The target is a putative quinol monooxygenase from Actinomycetes, possibly one domain of a larger protein. The site combines a helical surface with a glutamate-rich strand and nearby loops, and the binder is a 120-residue nanobody. All structures and effects on binding described here come from computational prediction, not laboratory tests.

Target sequence: MESPIVVVATIVPKKAAWDEVVSILNATQADVHSNESGCELYALHTDDECLVMVEKWTGRAELDQHFAAPPFNALGGLLEGKLAAEIEIKELRPVPAGSPTQGQL

Starting nanobody: QVQLQESGGGLVQPGGSLRLSCAASGSTEDVLKMGWYRQAPGKQREQVATIVDDGLTSYADSVKGRFTISRDNAKNTVYLQMNSLKPEDTAVYYCNALGQQGDYIRFLSWGQGTQVTVSS

Numbering is sequential along each chain rather than by an antibody scheme. The nanobody's CDR3 runs along the target's strand around Ile87 to Glu91, CDR1 meets target Phe67, and framework residues cover target Asn73 to Glu80. Every substitution is in the nanobody, and each candidate is built on and compared with the working design, the best so far.

The first candidate is Leu32→Ile + Phe107→His. Leu32 in CDR1 rests against target Phe67, and Phe107 in CDR3 against target Glu88. The pair is predicted to be strongly affinity-reducing and is dropped. The model cannot place the nanobody reliably, and neither substitution can be singled out.

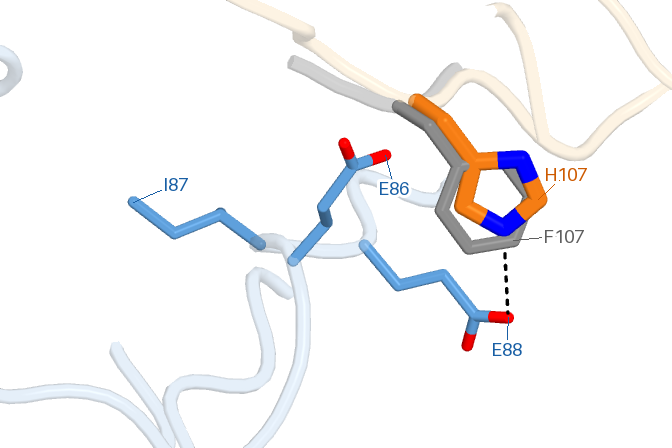
Phe107→His near target Glu86, Ile87 and Glu88, with the old side chain gray, the new one orange and target residues blue. Here and below, any dashes link polar atoms that lie close in one sampled model; the description keeps to bonds found in a majority of the models.

Tyr104→Gly + Ile105→Thr alters CDR3, where Tyr104 forms a backbone hydrogen bond with target Glu91 and Ile105 touches target Glu88 and Lys90. This variant behaves as an improved binder in the model and becomes the working design. Gly104 has no steady contact and Thr105 keeps only Glu88, so the contacts do not explain the gain.

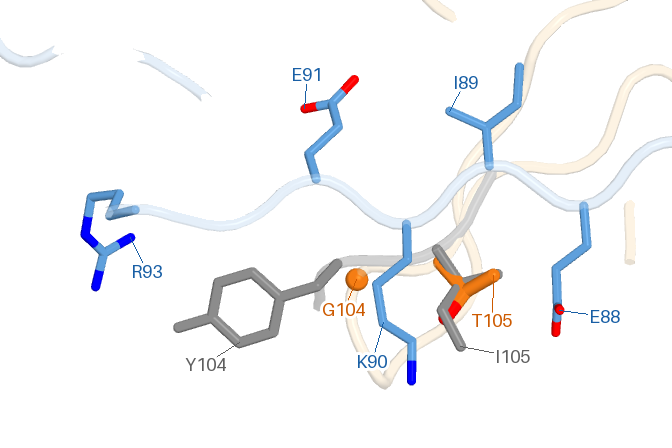
Tyr104→Gly + Ile105→Thr beside target Glu88 to Glu91 and Arg93.

Thr50→Ser trims a CDR2 residue that grazes target Asn73. Introducing it is expected to leave binding about the same, and Thr50 stays. Serine grazes Asn73 too, suggesting that the methyl group contributes little.

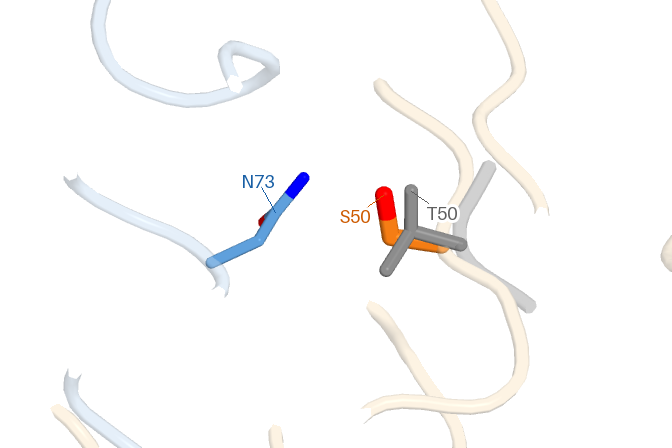
Thr50→Ser near target Asn73.

Ser109→Trp enlarges a CDR3 residue that hydrogen-bonds to target Glu86. It is predicted to be affinity-reducing and is set aside. The hydrogen bond survives and contacts appear elsewhere, including a salt bridge from nanobody Asp103 to target Lys90, so the contacts leave the loss unexplained.

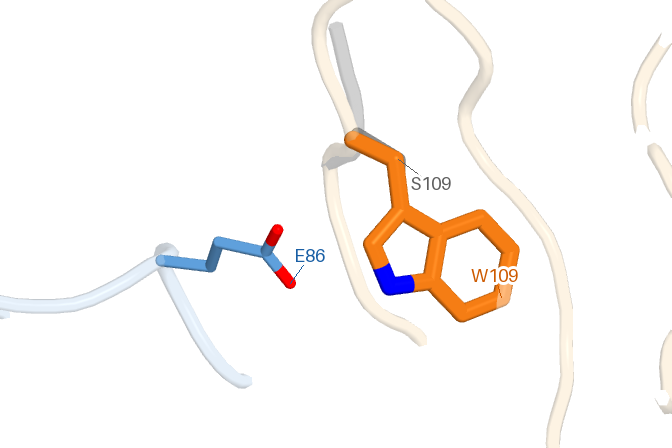
Ser109→Trp beside target Glu86.

Lys33→Ala + Ser109→Trp pairs that substitution with one in CDR1. Lys33 lies against target Phe67 and hydrogen-bonds to its backbone and to target Asn73. The variant is modelled as a severely compromised binder and is discarded. No reliable complex emerges. Since Trp109 alone costs less, the extra damage probably comes from losing the lysine's reach and hydrogen bonds.

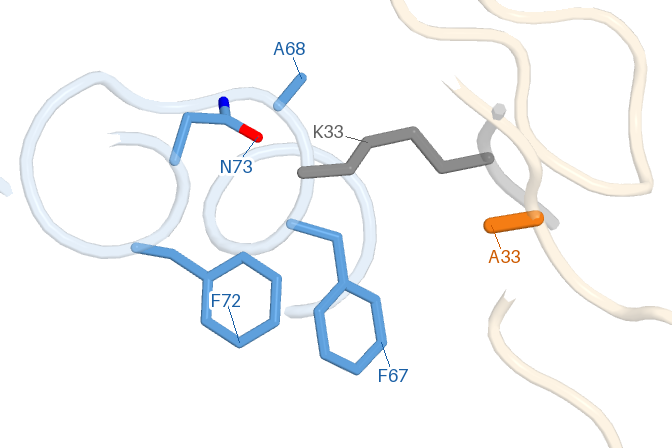
Lys33→Ala near target Phe67, Ala68, Phe72 and Asn73.

In Val52→Met + Arg106→Asn, CDR2's Val52 starts out just brushing target Ala68. CDR3's Arg106 pairs its backbone with target Ile89 and forms a salt bridge with target Glu91, while sitting near the like charge of target Arg60. Introducing both is expected to lower binding sharply, and neither is kept. The binding position becomes uncertain, and the cause could lie with either substitution.

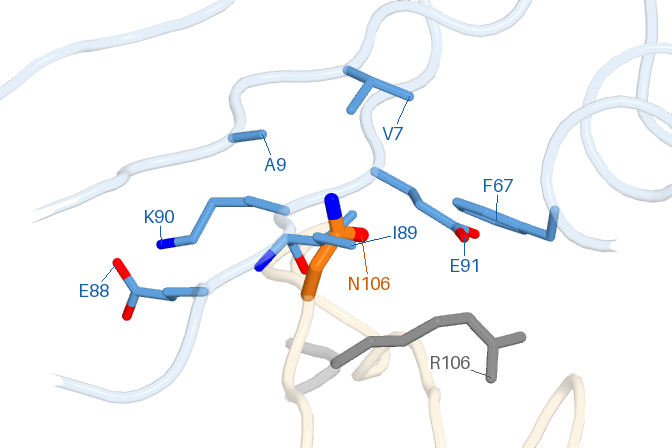
Arg106→Asn, laid onto the earlier design's pose, near target Phe67 and Glu88 to Glu91.

Leu108→Gly removes the side chain from a CDR3 residue whose backbone hydrogen-bonds to that of target Ile87. The prediction is strongly affinity-reducing, so Leu108 stays. The model finds no dependable binding position. Glycine can make the same backbone bond, but its flexibility and lack of packing surface may destabilize the paired strand.

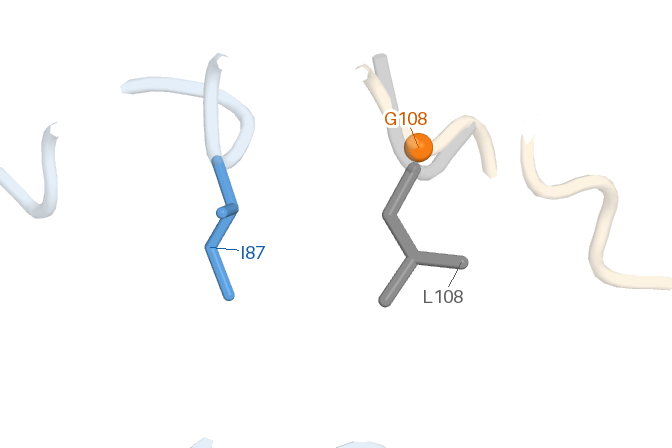
Leu108→Gly, laid onto the earlier design's pose, beside target Ile87.

Arg106→Tyr puts an aromatic ring in place of the charge near target Glu91 and Arg60. The variant behaves as an improved binder in the prediction and is carried forward. Tyr106 keeps the backbone bond to target Ile89 and lies against Ile89 and Glu91, while nanobody Leu56 reaches target Ala68. The ring's packing, together with relief of repulsion from Arg60, plausibly outweighs the lost salt bridge.

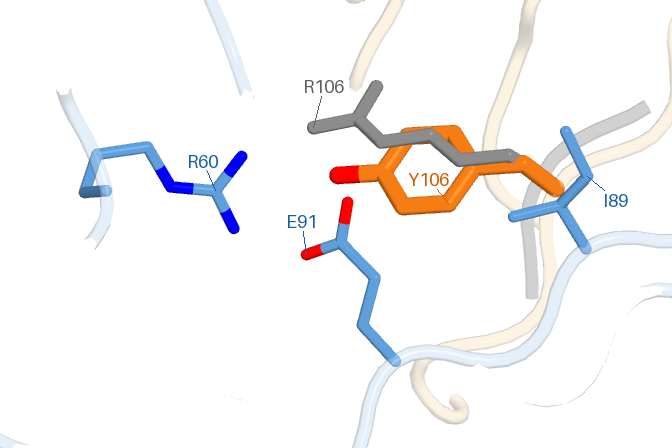
Arg106→Tyr among target Arg60, Ile89 and Glu91.

Phe107→Arg replaces the ring resting on target Glu88. Introducing it is expected to raise binding, and it joins the working design. Arg107 forms salt bridges with target Glu86 and Glu88, and nanobody Thr105 now touches target Lys90. A long, positively charged side chain likely suits this acidic patch better than a hydrophobic ring.

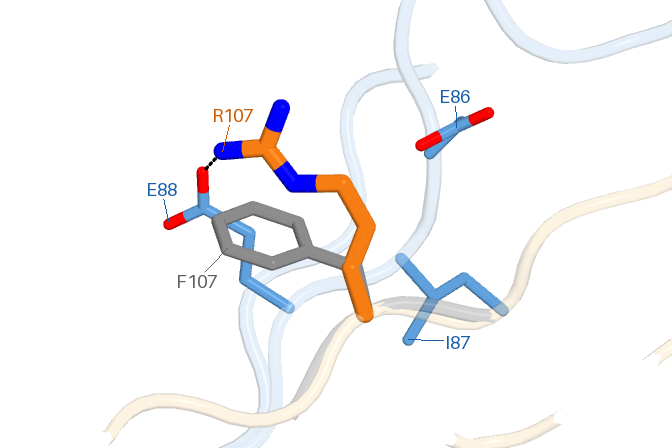
Phe107→Arg beside target Glu86, Ile87 and Glu88.

Leu32→Phe + Leu108→Gly changes the leucines that contact target Phe67 and Ile87, respectively. The pair is classed as strongly affinity-reducing by the model and is dropped. Phe32 extends to target Asp64, nanobody Lys33 loses its packing with target Phe67 and Phe72, and Gly108 loses the backbone bond to Ile87. Gly108 was already damaging alone, so this says little about Phe32.

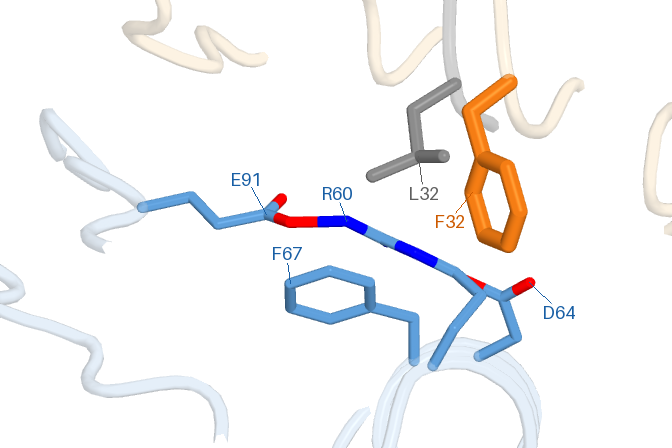
Leu32→Phe near target Arg60, Asp64, Phe67 and Glu91.

Tyr106→Ile + Arg107→Lys replaces the ring against target Glu91 and the arginine bridging target Glu86 and Glu88. The variant is predicted to be a much poorer binder, and the working design stands. Ile106 retains the backbone bond and packing, but Lys107 bridges only Glu88, and nanobody Leu32, Val52 and Leu56 lose contacts with the helical surface. Lysine's smaller charged group may matter, though the two effects cannot be separated.

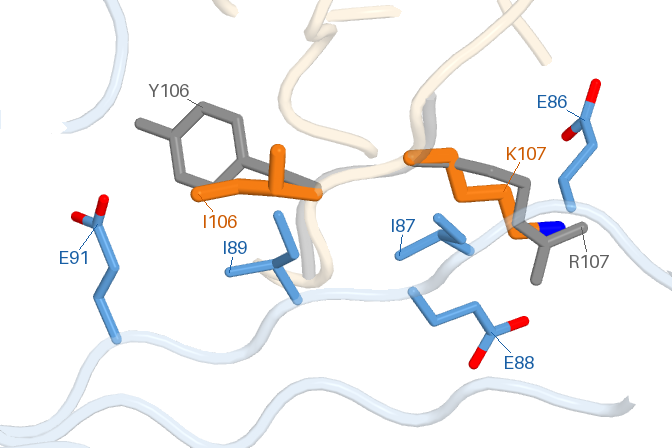
Tyr106→Ile + Arg107→Lys along target Glu86 to Ile89 and Glu91.

Leu32→Phe on its own enlarges the residue against target Phe67. Introducing it is expected to lower binding greatly, so it is not kept. The ring touches target Asp64 as well as Phe67, but nanobody Lys33 loses target Phe72 and nanobody Val52 loses Asp64. The extra bulk seems to displace its neighbours.

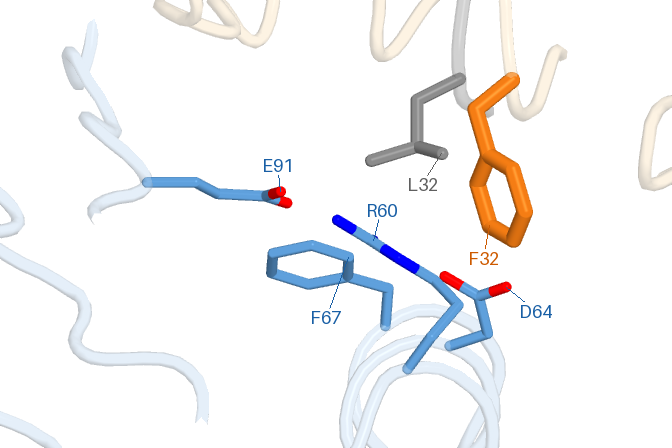
Leu32→Phe with target Arg60, Asp64, Phe67 and Glu91.

Leu108→Tyr changes a residue that both touches target Ile87 and pairs with its backbone. It is computed to be affinity-reducing and is set aside. Tyr108 keeps those contacts and reaches target Phe72, but nanobody Ser109 loses its hydrogen bond to target Glu86. Taken with the glycine result, this suggests a space suited to a medium-sized hydrophobic side chain.

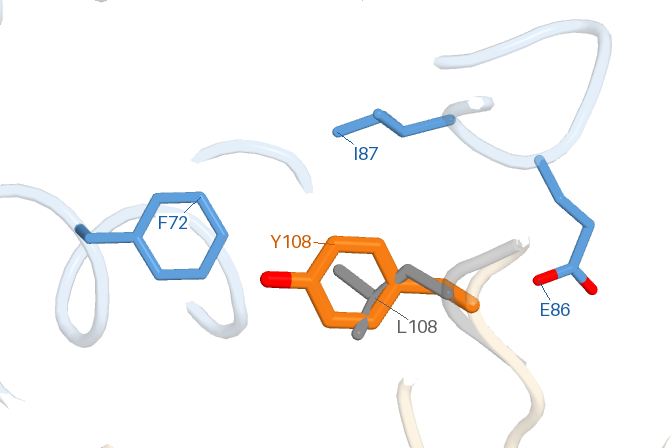
Leu108→Tyr near target Phe72, Glu86 and Ile87.

Leu32→Trp places a still larger ring at the contact with target Phe67. The variant behaves as a severely compromised binder in the model, and Leu32 remains. Like phenylalanine, tryptophan reaches target Asp64 while the same neighbouring contacts disappear, and nanobody Thr50 loses a hydrogen bond to target Asn73. Crowding is again the likely cause.

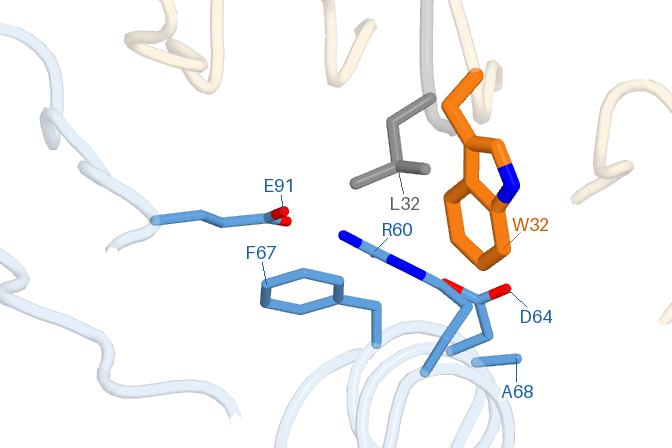
Leu32→Trp near target Arg60, Asp64, Phe67, Ala68 and Glu91.

Leu98→Phe alters a CDR3 residue touching target Phe67 and Ile89, where helix meets strand. Introducing it is predicted to lower binding sharply, and it is dropped. Phe98 adds target Phe72, but nanobody Lys33 loses its packing with Phe67 and Phe72, and nanobody Tyr37 loses target Gly76. The ring probably intrudes on space the lysine needs.

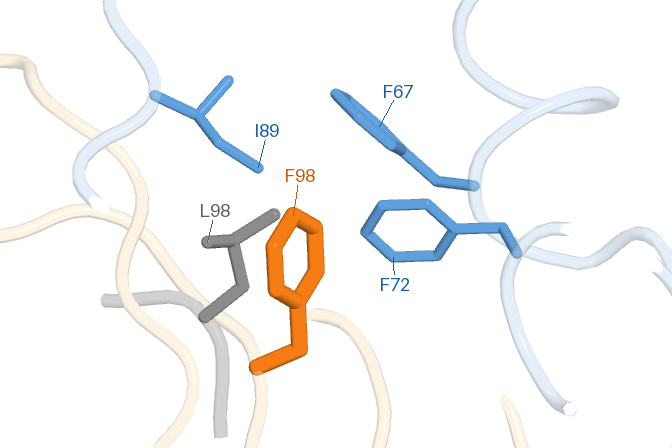
Leu98→Phe among target Phe67, Phe72 and Ile89.

Thr105→Trp enlarges the CDR3 residue against target Lys90. The model classes it as roughly affinity-neutral, and Thr105 stays. Tryptophan keeps that contact, while nanobody Asp103 and Gly104 gain backbone hydrogen bonds to target Lys90 and Glu91. The position appears to have room for bulk without rewarding it.

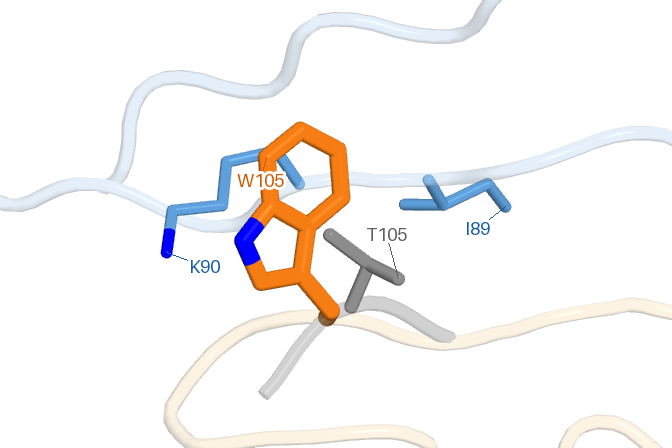
Thr105→Trp beside target Ile89 and Lys90.

Val52→Leu + Asp54→Asn alters CDR2, where Val52 now touches target Asp64, Phe67 and Ala68 and Asp54 has no steady contact. The variant is modelled as an improved binder and becomes the working design. Leu52 keeps valine's partners and Asn54 hydrogen-bonds to Asp64, although nanobody Thr50 and Leu56 lose contacts with target Asn73 and Asp64, respectively. Swapping a negative charge for a hydrogen-bond donor beside an aspartate plausibly helps, but neither substitution is tested alone.

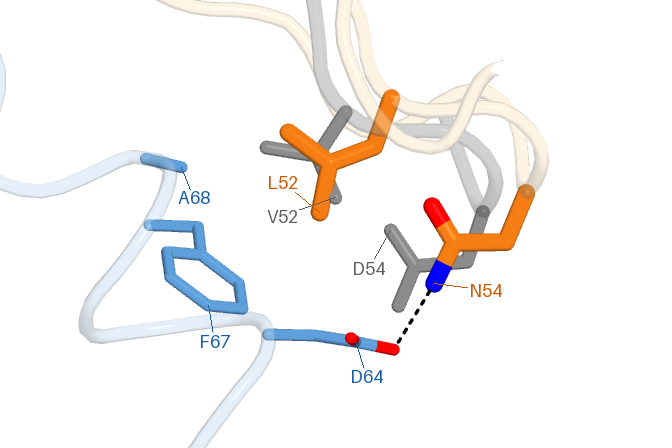
Val52→Leu + Asp54→Asn against target Asp64, Phe67 and Ala68.

The best design overall carries Val52→Leu + Asp54→Asn + Tyr104→Gly + Ile105→Thr + Arg106→Tyr + Phe107→Arg. It is predicted to bind far better than the starting nanobody, with a confidently modelled interface.

Final nanobody: QVQLQESGGGLVQPGGSLRLSCAASGSTEDVLKMGWYRQAPGKQREQVATILDNGLTSYADSVKGRFTISRDNAKNTVYLQMNSLKPEDTAVYYCNALGQQGDGTYRLSWGQGTQVTVSS

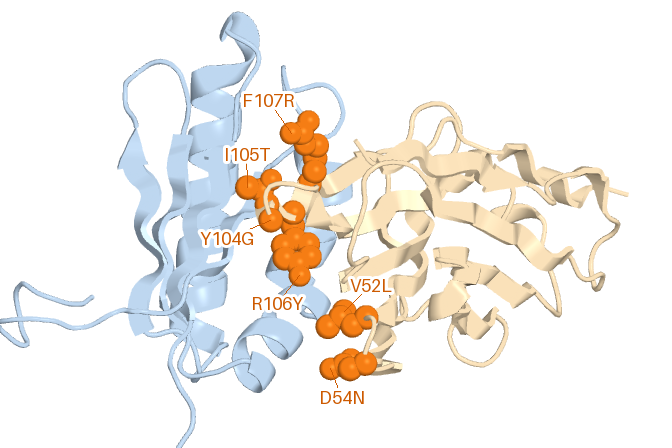
The final complex, with the target pale blue, the nanobody pale orange and side chains that differ from the start as orange spheres.

Along the target's strand, the predictions favor a CDR3 that pairs its backbone with Ile87 and Ile89 through nanobody positions 108 and 106. The preferred side chains are tyrosine at 106, uncharged near target Arg60, arginine at 107 for target Glu86 and Glu88, and leucine at 108. Serine is preferred to tryptophan at 109, while positions 105 and 50 tolerate the single substitutions tried.

On the helical surface, the predictions favor nanobody leucines at 32 and 98 around target Phe67, with Lys33 bonding to Phe67's backbone and to target Asn73. Leu52 with Asn54 suits the area around target Asp64. The untested framework residues Tyr37, Gln44, Arg45, Gln47 and Trp110 complete the modelled interface, with Arg45 forming a salt bridge to target Glu80. The changes to avoid are aromatic rings at nanobody positions 32, 98 and 108, glycine at 108 and, probably, shortening Lys33. Larger side chains here often add contacts of their own while their neighbours lose others, and predicted binding falls.